# Reviewing a nanobody against a PucR helix-turn-helix domain protein

Target, the PucR C-terminal helix-turn-helix domain-containing protein of Selenomonas ruminantium: MSLGRFHHPENGITCYEDLGVLKLLSHIRIEELDDFVQETLGPLVAYDDANKTDYLRTLEIYFQENESLPKAAERMFIHANTLRNRLKKIQDVLGVDLNRADRRVRFYVACQALRIIQHP

Starting nanobody: QVQLVESGGGLVQAGGTLKLSCAASGSISRFKLLAWYRQAPGKQRELVASILSDGVTVYADSVKGRFTISKDNAENTLYLRMNSLKPEDTAVYYCKAEESILRPGDDYWGQGTQVTVSS

Structure prediction before any mutation:
């Protein structure tokens, strides 16, 4: 495995890019990650608990599929219109416009931090 | 070490209003989430409303627009104002305080207060 390259997805460098955000976050105190995730995703976690929905997972899959509605809907085995409605509800719950890039980045990073908190 | 005591329950006619209170024996400002749950006979306990430390509120869809959660950090009290009550709102209502919403086991519960809504 080729290590240490800055970015080149084709061969042995993909491993470091996959680790990048998670590796940086792993050096942060768990309490501070917890605070960040709760401030950012807390409303959605509470909503899913209150309504027995899986919208947090929906948001995670959406980011994993590079924000592609068709690909995320396919992976979730739902119609694209259903996913679109879920994402609108997620935005309402979080009080955010995910069409803004700075907001998408914040929520993407929060999803990665959540994985660290849940899978230490 | 925090004790939570609910009050304000009772019998009310459908369409009526109640205000529940949950008095804490210590500071509530340190909790990341304060919440009201309810449990109807034969059903599982379910979340009704939450208020996060930054003041954001979340409601079960079945009560949104009818119920309002609020807190008073100075009085260490959590509230639930319930309007337009329906018979299906009949349940024991519990307050809950969580130090973290992501980790189980950091929770404090009250003993519950009965709300009965007659038709």

The site is helical, with an acidic end at target Asp34 and Asp35, a hydrophobic patch around Val37, Leu114 and Ile117, and a stretch of small residues at Gly42, Pro43 and Ala46. The nanobody meets it with all three CDR loops and some framework.

All structures and outcomes here come from computational scoring, with no experimental confirmation. Numbering is sequential along each chain, and mutated residues are always the binder's. Each variant is compared with the working design, the best up to that point.

## 1. Val58 and Ser100

Val58, a CDR2 residue resting on target Pro43, Ala46 and Tyr47, goes to Ser. CDR3's Ser100, hydrogen-bonded to target Asp34 and Gln38, goes to Ala. The variant is far inferior by the score and has no reliable placement. Losing a hydrophobic contact, a hydroxyl or both could be responsible.

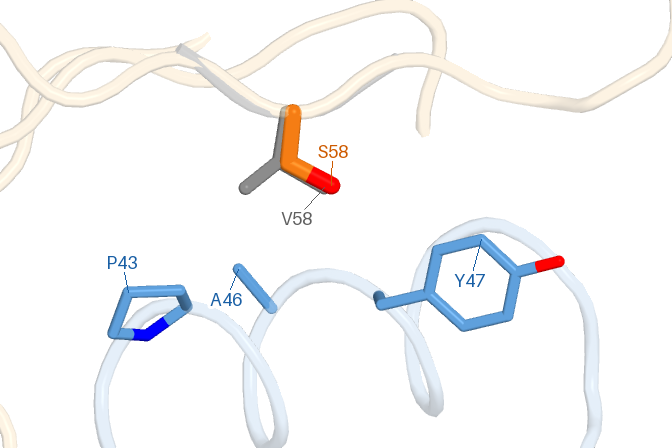
Val58 to Ser, overlaid on the earlier pose near target Pro43, Ala46 and Tyr47, with the old side chain gray, the new orange and the target blue. Here and below, any dashes link polar atoms that lie close in one sampled model; only those that persist from model to model count as bonds in the text.

## 2. Leu33, Leu52 and Ser100

The mutations are Leu33 to Ile in CDR1, Leu52 to Tyr in CDR2 and Ser100 to Pro. Leu33 grazes target Ala46, Leu52 covers target Gly42 and Pro43, and Ser100 bonds to target Asp34 and Gln38. Binding is predicted to be much weaker, and docking becomes uncertain. Tyrosine may crowd the helix, while proline cannot donate hydrogen bonds.

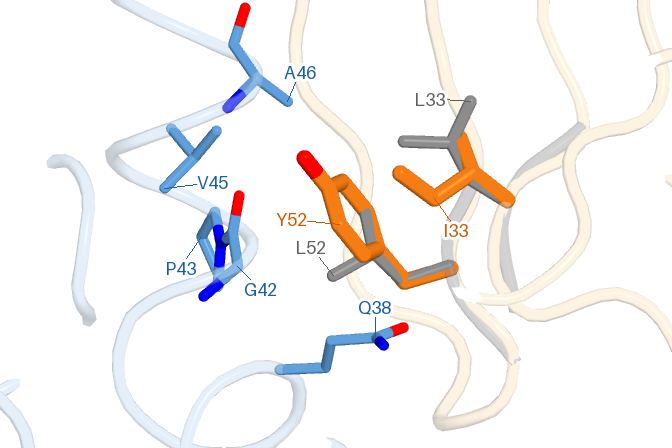
Leu52 to Tyr and Leu33 to Ile, overlaid on the earlier pose near target Gly42, Pro43 and Ala46.

## 3. Leu52 and Ile101

Leu52 to Lys changes the cover over target Gly42 and Pro43, and Ile101 to Leu changes a CDR3 contact with target Gln38 and Gly42. The pair is expected to hurt badly. No dependable complex emerges, perhaps because lysine puts a charge on a nonpolar surface.

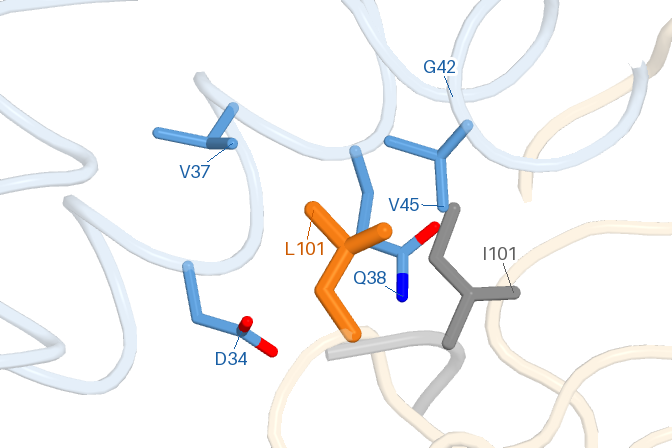
Ile101 to Leu beside target Gln38 and Gly42.

## 4. Glu99 and Ile101

In CDR3, Glu99, which has no lasting contact, goes to Leu, and Ile101, against target Gln38 and Gly42, goes to Gln. This variant is predicted to bind more tightly and becomes the working design.

Gln101 keeps the packing and adds hydrogen bonds to target Gln38 and the Gly42 backbone. Glycine leaves the helix backbone accessible, which plausibly suits an amide. Binder Lys32 also gains a backbone hydrogen bond with target Gln38, and binder Arg103 packs against target Asp34. Leu99 stays off the target, though removing a negative charge near acidic residues could contribute.

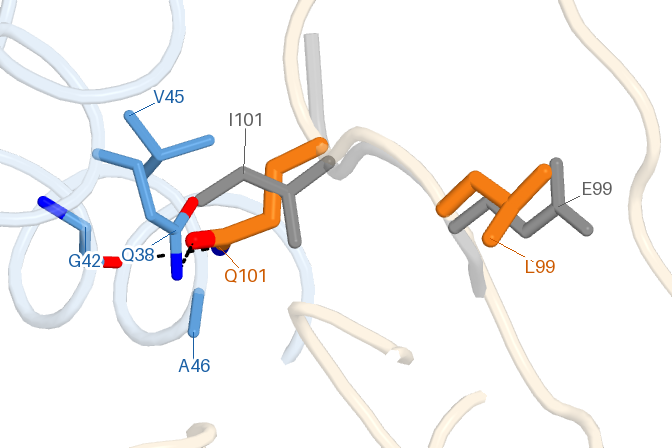
Ile101 to Gln and Glu99 to Leu, with target Gln38 and Gly42.

## 5. Ser50 and Val58

Ser50, at the edge of target Ala46, goes to Val, and Val58, on target Pro43, Ala46 and Tyr47, goes to Gly. These CDR2 mutations are predicted to diminish binding sharply, leaving the pose unresolved. Glycine probably leaves a gap that Val50 cannot fill.

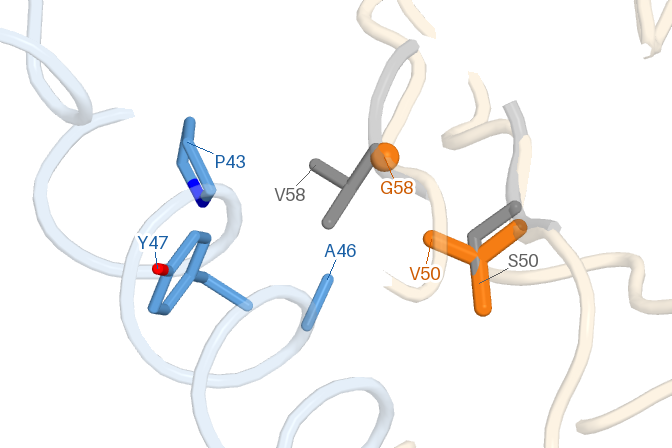
Val58 to Gly and Ser50 to Val near target Pro43, Ala46 and Tyr47.

## 6. Leu33, Val56 and Leu102

This variant combines Leu33 to Gln, Val56 to Ile and Leu102 to Phe. Leu33 skims target Ala46, Val56 in CDR2 meets target Pro43, and Leu102 in CDR3 now touches target Asp34, Val37 and Ile117. The result is superior by the score, and all three carry forward.

Phe102 spreads across target Val37, Gln38, Leu41, Gly42, Val45 and Leu114, while Gln33 and Ile56 keep their predecessors' contacts. Binder Ala60 gains target Ala50, and Lys32 loses its backbone bond. Broader hydrophobic coverage may explain the gain, but no mutation is isolated.

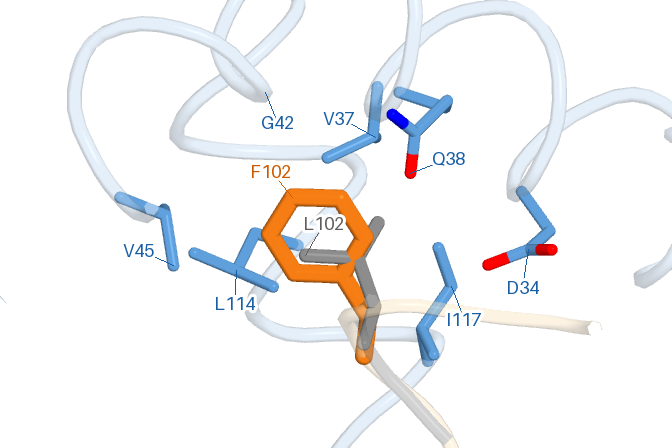
Leu102 to Phe among target Val37, Val45, Leu114 and Ile117.

## 7. Gln33, Glu98, Gln101 and Asp106

Gln33, brushing target Ala46, goes to Glu, and Gln101, bonded to target Gln38 and Gly42, goes to Ile. Glu98 to Ala and Asp106 to Asn alter CDR3 residues without regular contacts. Much weaker binding is predicted. Ile101 lies against target Gln38 and Val45 but forms neither hydrogen bond, a likely cost. The other contacts are unchanged.

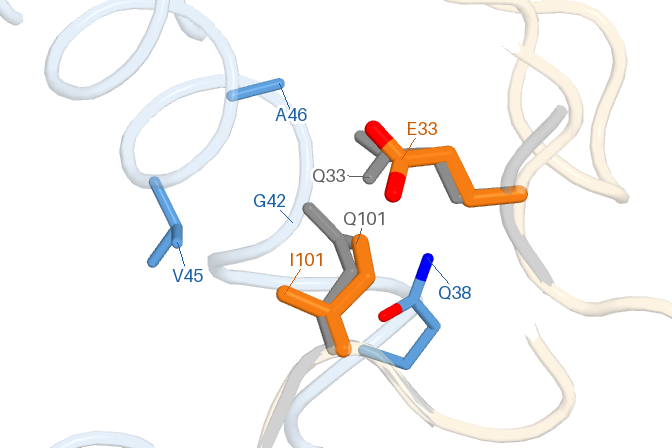
Gln101 to Ile and Gln33 to Glu, with target Gln38, Gly42 and Ala46.

## 8. Ile56, Leu99, Gln101 and Phe102

The mutations are Ile56 to Val, Leu99 to Glu, Gln101 to Ile and Phe102 to Leu. The outgoing residues respectively touch target Pro43, graze Asp34, bond to Gln38 and Gly42, and cover the hydrophobic patch. By the score, the variant is greatly inferior. Leu102 reaches only target Val37, Gln38 and Val45, and the hydrogen bonds at 101 vanish again, strengthening the case for glutamine.

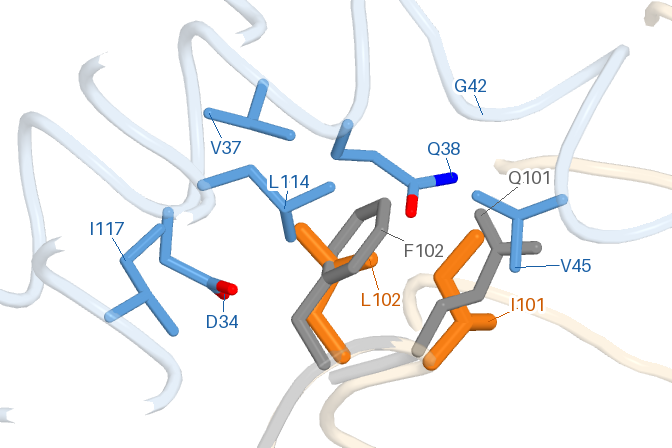
Phe102 to Leu and Gln101 to Ile near target Val37, Gln38 and Val45.

## 9. Ser53, Glu98, Phe102 and Asp106

Phe102, on the hydrophobic patch, goes to Leu, alongside Ser53 to Asn in CDR2, Glu98 to Ala and Asp106 to Leu, three positions without persistent contacts. The set is predicted to boost binding and becomes the working design.

Leu102 contacts target Val37, Val45, Leu114 and Ile117, so the patch does not require a ring. Binder Gln101 adds target Val45, and Asn53 grazes target Gln38. Ala98 and Leu106 remain out of contact, but shedding two acids may ease repulsion from the acidic site.

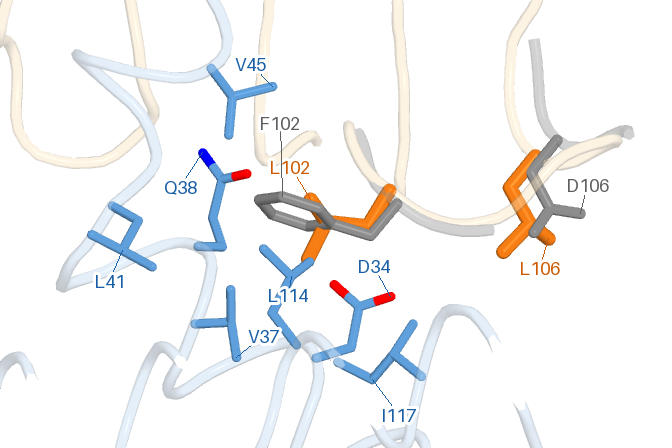
Phe102 to Leu and Asp106 to Leu, with target Val37, Val45, Leu114 and Ile117.

## 10. Leu52 and Val58

Leu52 to Ala and Val58 to Phe resize two residues flanking target Pro43. The exchange is expected to hurt severely, and the nanobody finds no convincing position. Extra bulk at 58 apparently cannot replace bulk lost at 52.

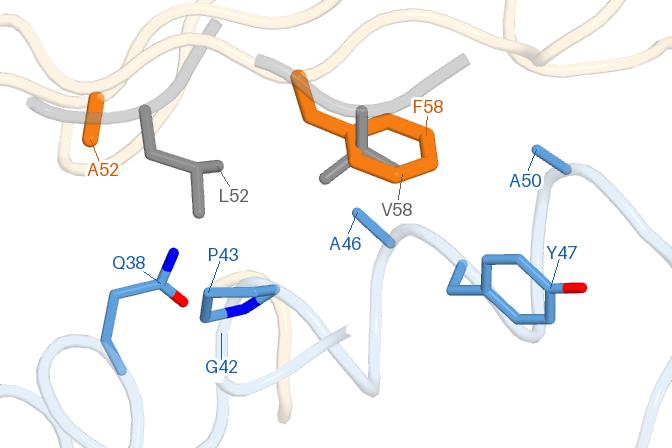
Val58 to Phe and Leu52 to Ala around target Gly42, Pro43 and Tyr47.

## 11. Ser50, Asn53, Ile56 and Ser100

Ser50 to Gly and Asn53 to Glu alter light contacts with target Ala46 and Gln38. Ile56, on target Pro43, goes to Gln, and Ser100, bonded to target Asp34, goes to Thr. Predicted binding falls steeply, with no trustworthy pose. Threonine retains a hydroxyl, so its branching or the CDR2 changes may be at fault.

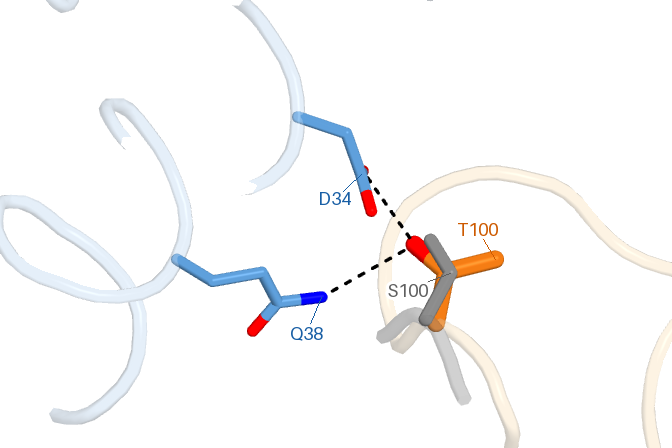
Ser100 to Thr beside target Asp34 and Gln38.

## 12. Lys32, Ile56, Tyr59 and Ser100

CDR1's Lys32, salt-bridged to target Asp35 and again bonded to Gln38, goes to Arg. Ile56 on target Pro43 goes to Met, Tyr59 near target Ala50 and Asn51 to His, and Ser100 at target Asp34 to Asp. The variant is far inferior by the score and cannot be placed reliably. Repulsion between Asp100 and target Asp34 is one candidate cause.

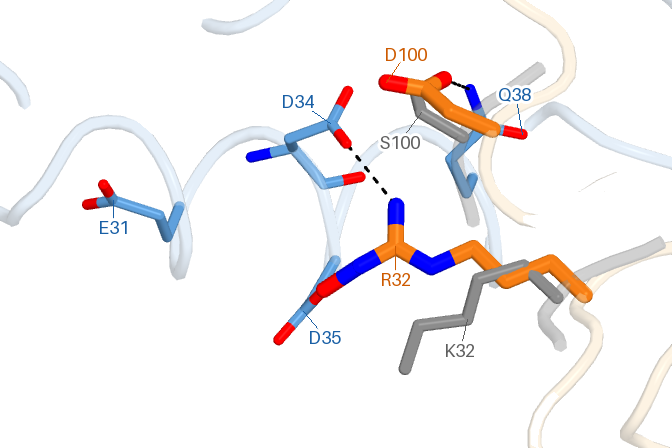
Lys32 to Arg and Ser100 to Asp near target Asp34, Asp35 and Gln38.

## 13. Lys32, Leu52, Val58 and Arg103

Lys32 to Arg at target Asp35 joins Leu52 to Tyr and Val58 to Tyr around target Pro43. Arg103, which salt-bridges target Asp34 and lies along Ile30 and Ile117, goes to Phe. Together they are expected to hurt greatly, and the binding mode is uncertain. Phenylalanine cannot pair with an acid, and two tyrosines may overfill the CDR2 contact.

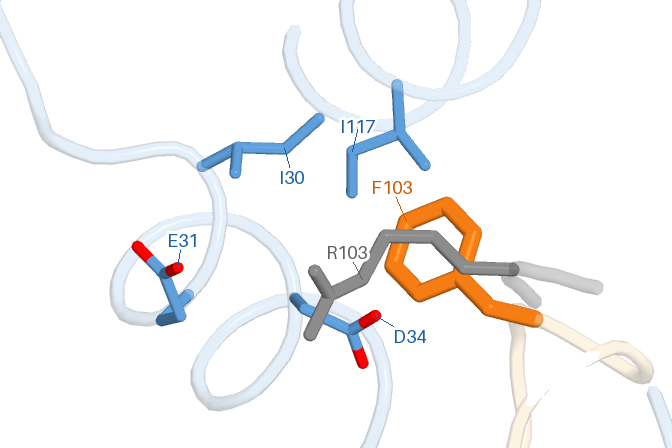
Arg103 to Phe, overlaid on the earlier pose near target Ile30, Asp34 and Ile117.

## 14. Tyr59, Ser100 and Gln101

Tyr59, skirting target Ala50 and Asn51, goes to Ile. Ser100, bonded to target Asp34, goes to Arg, and Gln101, bonded to target Gln38 and Gly42, goes to Leu. The variant is predicted to bind far more weakly.

Arg100 gains a salt bridge to target Asp34, but Leu101 offers only packing and Ile59 loses contact. Binder Leu102 trades target Leu114 and Ile117 for Gln38, and Arg103 loses packing on target Asp34. The new charge pair seemingly cannot offset these losses.

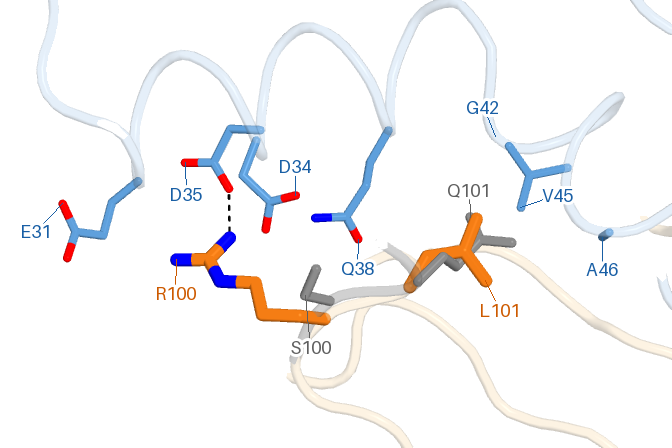
Gln101 to Leu and Ser100 to Arg, with target Asp34, Gln38 and Gly42.

## 15. Lys32, Gln101 and Leu102

Lys32 to Arg, Gln101 to His and Leu102 to Asn alter contacts with target Asp35, Gln38 and the hydrophobic patch, respectively. They are predicted to diminish binding heavily and yield no credible pose. Asparagine is probably too polar for the patch.

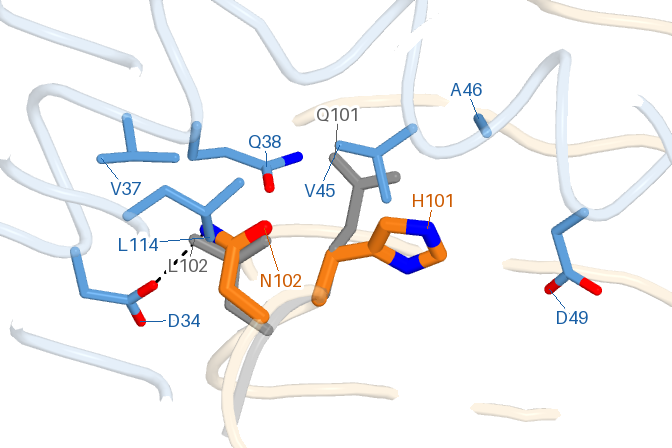
Leu102 to Asn and Gln101 to His near target Val37, Gln38 and Leu114.

## 16. Leu52, Val58, Gln101 and Arg103

Around target Pro43, Leu52 goes to Tyr and Val58 to Ile. Gln101, at target Gln38 and Gly42, goes to Trp, and Arg103, paired with target Asp34, goes to Asp. The score makes this far inferior, with docking unresolved. Charge reversal at 103 and crowding by the rings are both plausible causes.

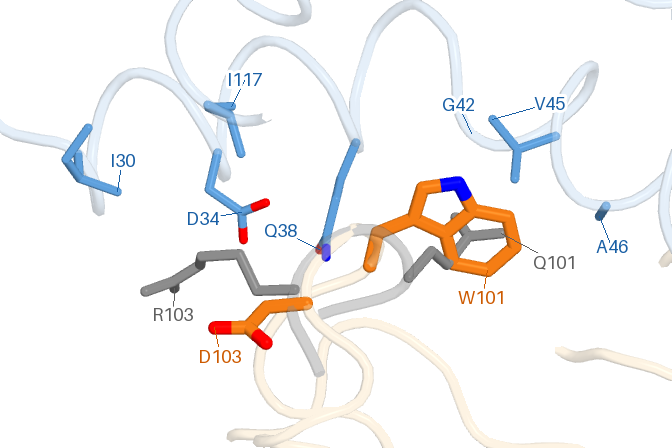
Gln101 to Trp and Arg103 to Asp near target Asp34, Gln38 and Gly42.

## 17. Leu52, Leu102 and Arg103

Leu52, over target Gly42 and Pro43, goes to Thr. Leu102, in the hydrophobic patch, goes to Phe, and Arg103, paired with target Asp34, goes to Tyr. This is expected to hurt considerably.

Thr52 only grazes target Gln38, Tyr103 keeps only target Ile30, and binder Gln101 loses target Val45. Phe102 still covers target Val37, Val45 and Leu114. Since it featured in an earlier gain, positions 52 and 103 are likelier causes.

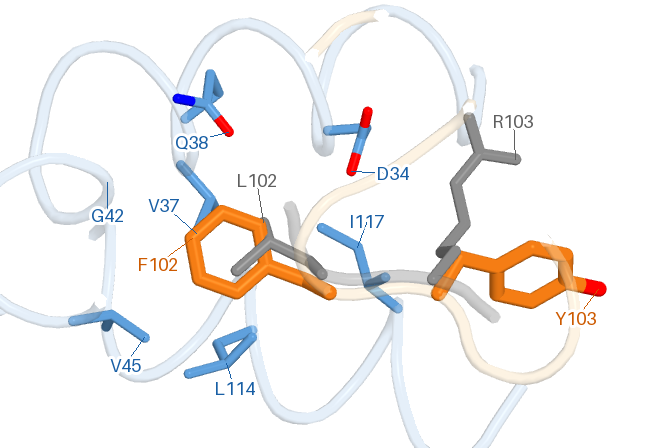
Leu102 to Phe and Arg103 to Tyr, with target Asp34, Val37 and Leu114.

## The resulting design

Variant 9 is the best overall, far superior to the start by the score and with a confidently modelled interface. It carries Gln33, Asn53, Ile56, Ala98, Leu99, Gln101 and Leu106.

Final nanobody: QVQLVESGGGLVQAGGTLKLSCAASGSISRFKQLAWYRQAPGKQRELVASILNDGITVYADSVKGRFTISKDNAENTLYLRMNSLKPEDTAVYYCKAALSQLRPGLDYWGQGTQVTVSS

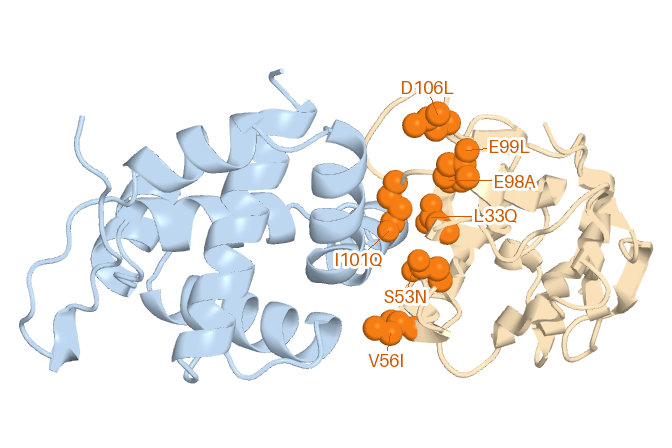
The final complex, with the target pale blue, the binder pale orange and the side chains that differ from the start as orange spheres.

## What the predictions favor

Every variant combines mutations, so these preferences are inferences. In CDR3, the predictions favor Ser100 and Arg103 at target Asp34, Gln101 bonding to target Gln38 and the Gly42 backbone, and Leu or Phe at 102 in the hydrophobic patch. In CDR1, they favor Lys32 opposite target Asp35.

Around target Pro43, they favor aliphatic side chains: Leu52, Ile or Val at 56, and Val58. Binder framework residues Tyr37, Leu47, Ala60 and Asp61 meet target Asp49, Ala50 and Asn51, but their tolerance for mutation is untested.

The predictions argue against resizing 52 or 58, replacing Ser100 or Gln101, putting a polar residue at 102 or removing the positive charge at 103. Arg at 32 appears only in failed combinations. Fewer acidic residues in CDR3 may help, even at positions that do not touch the target.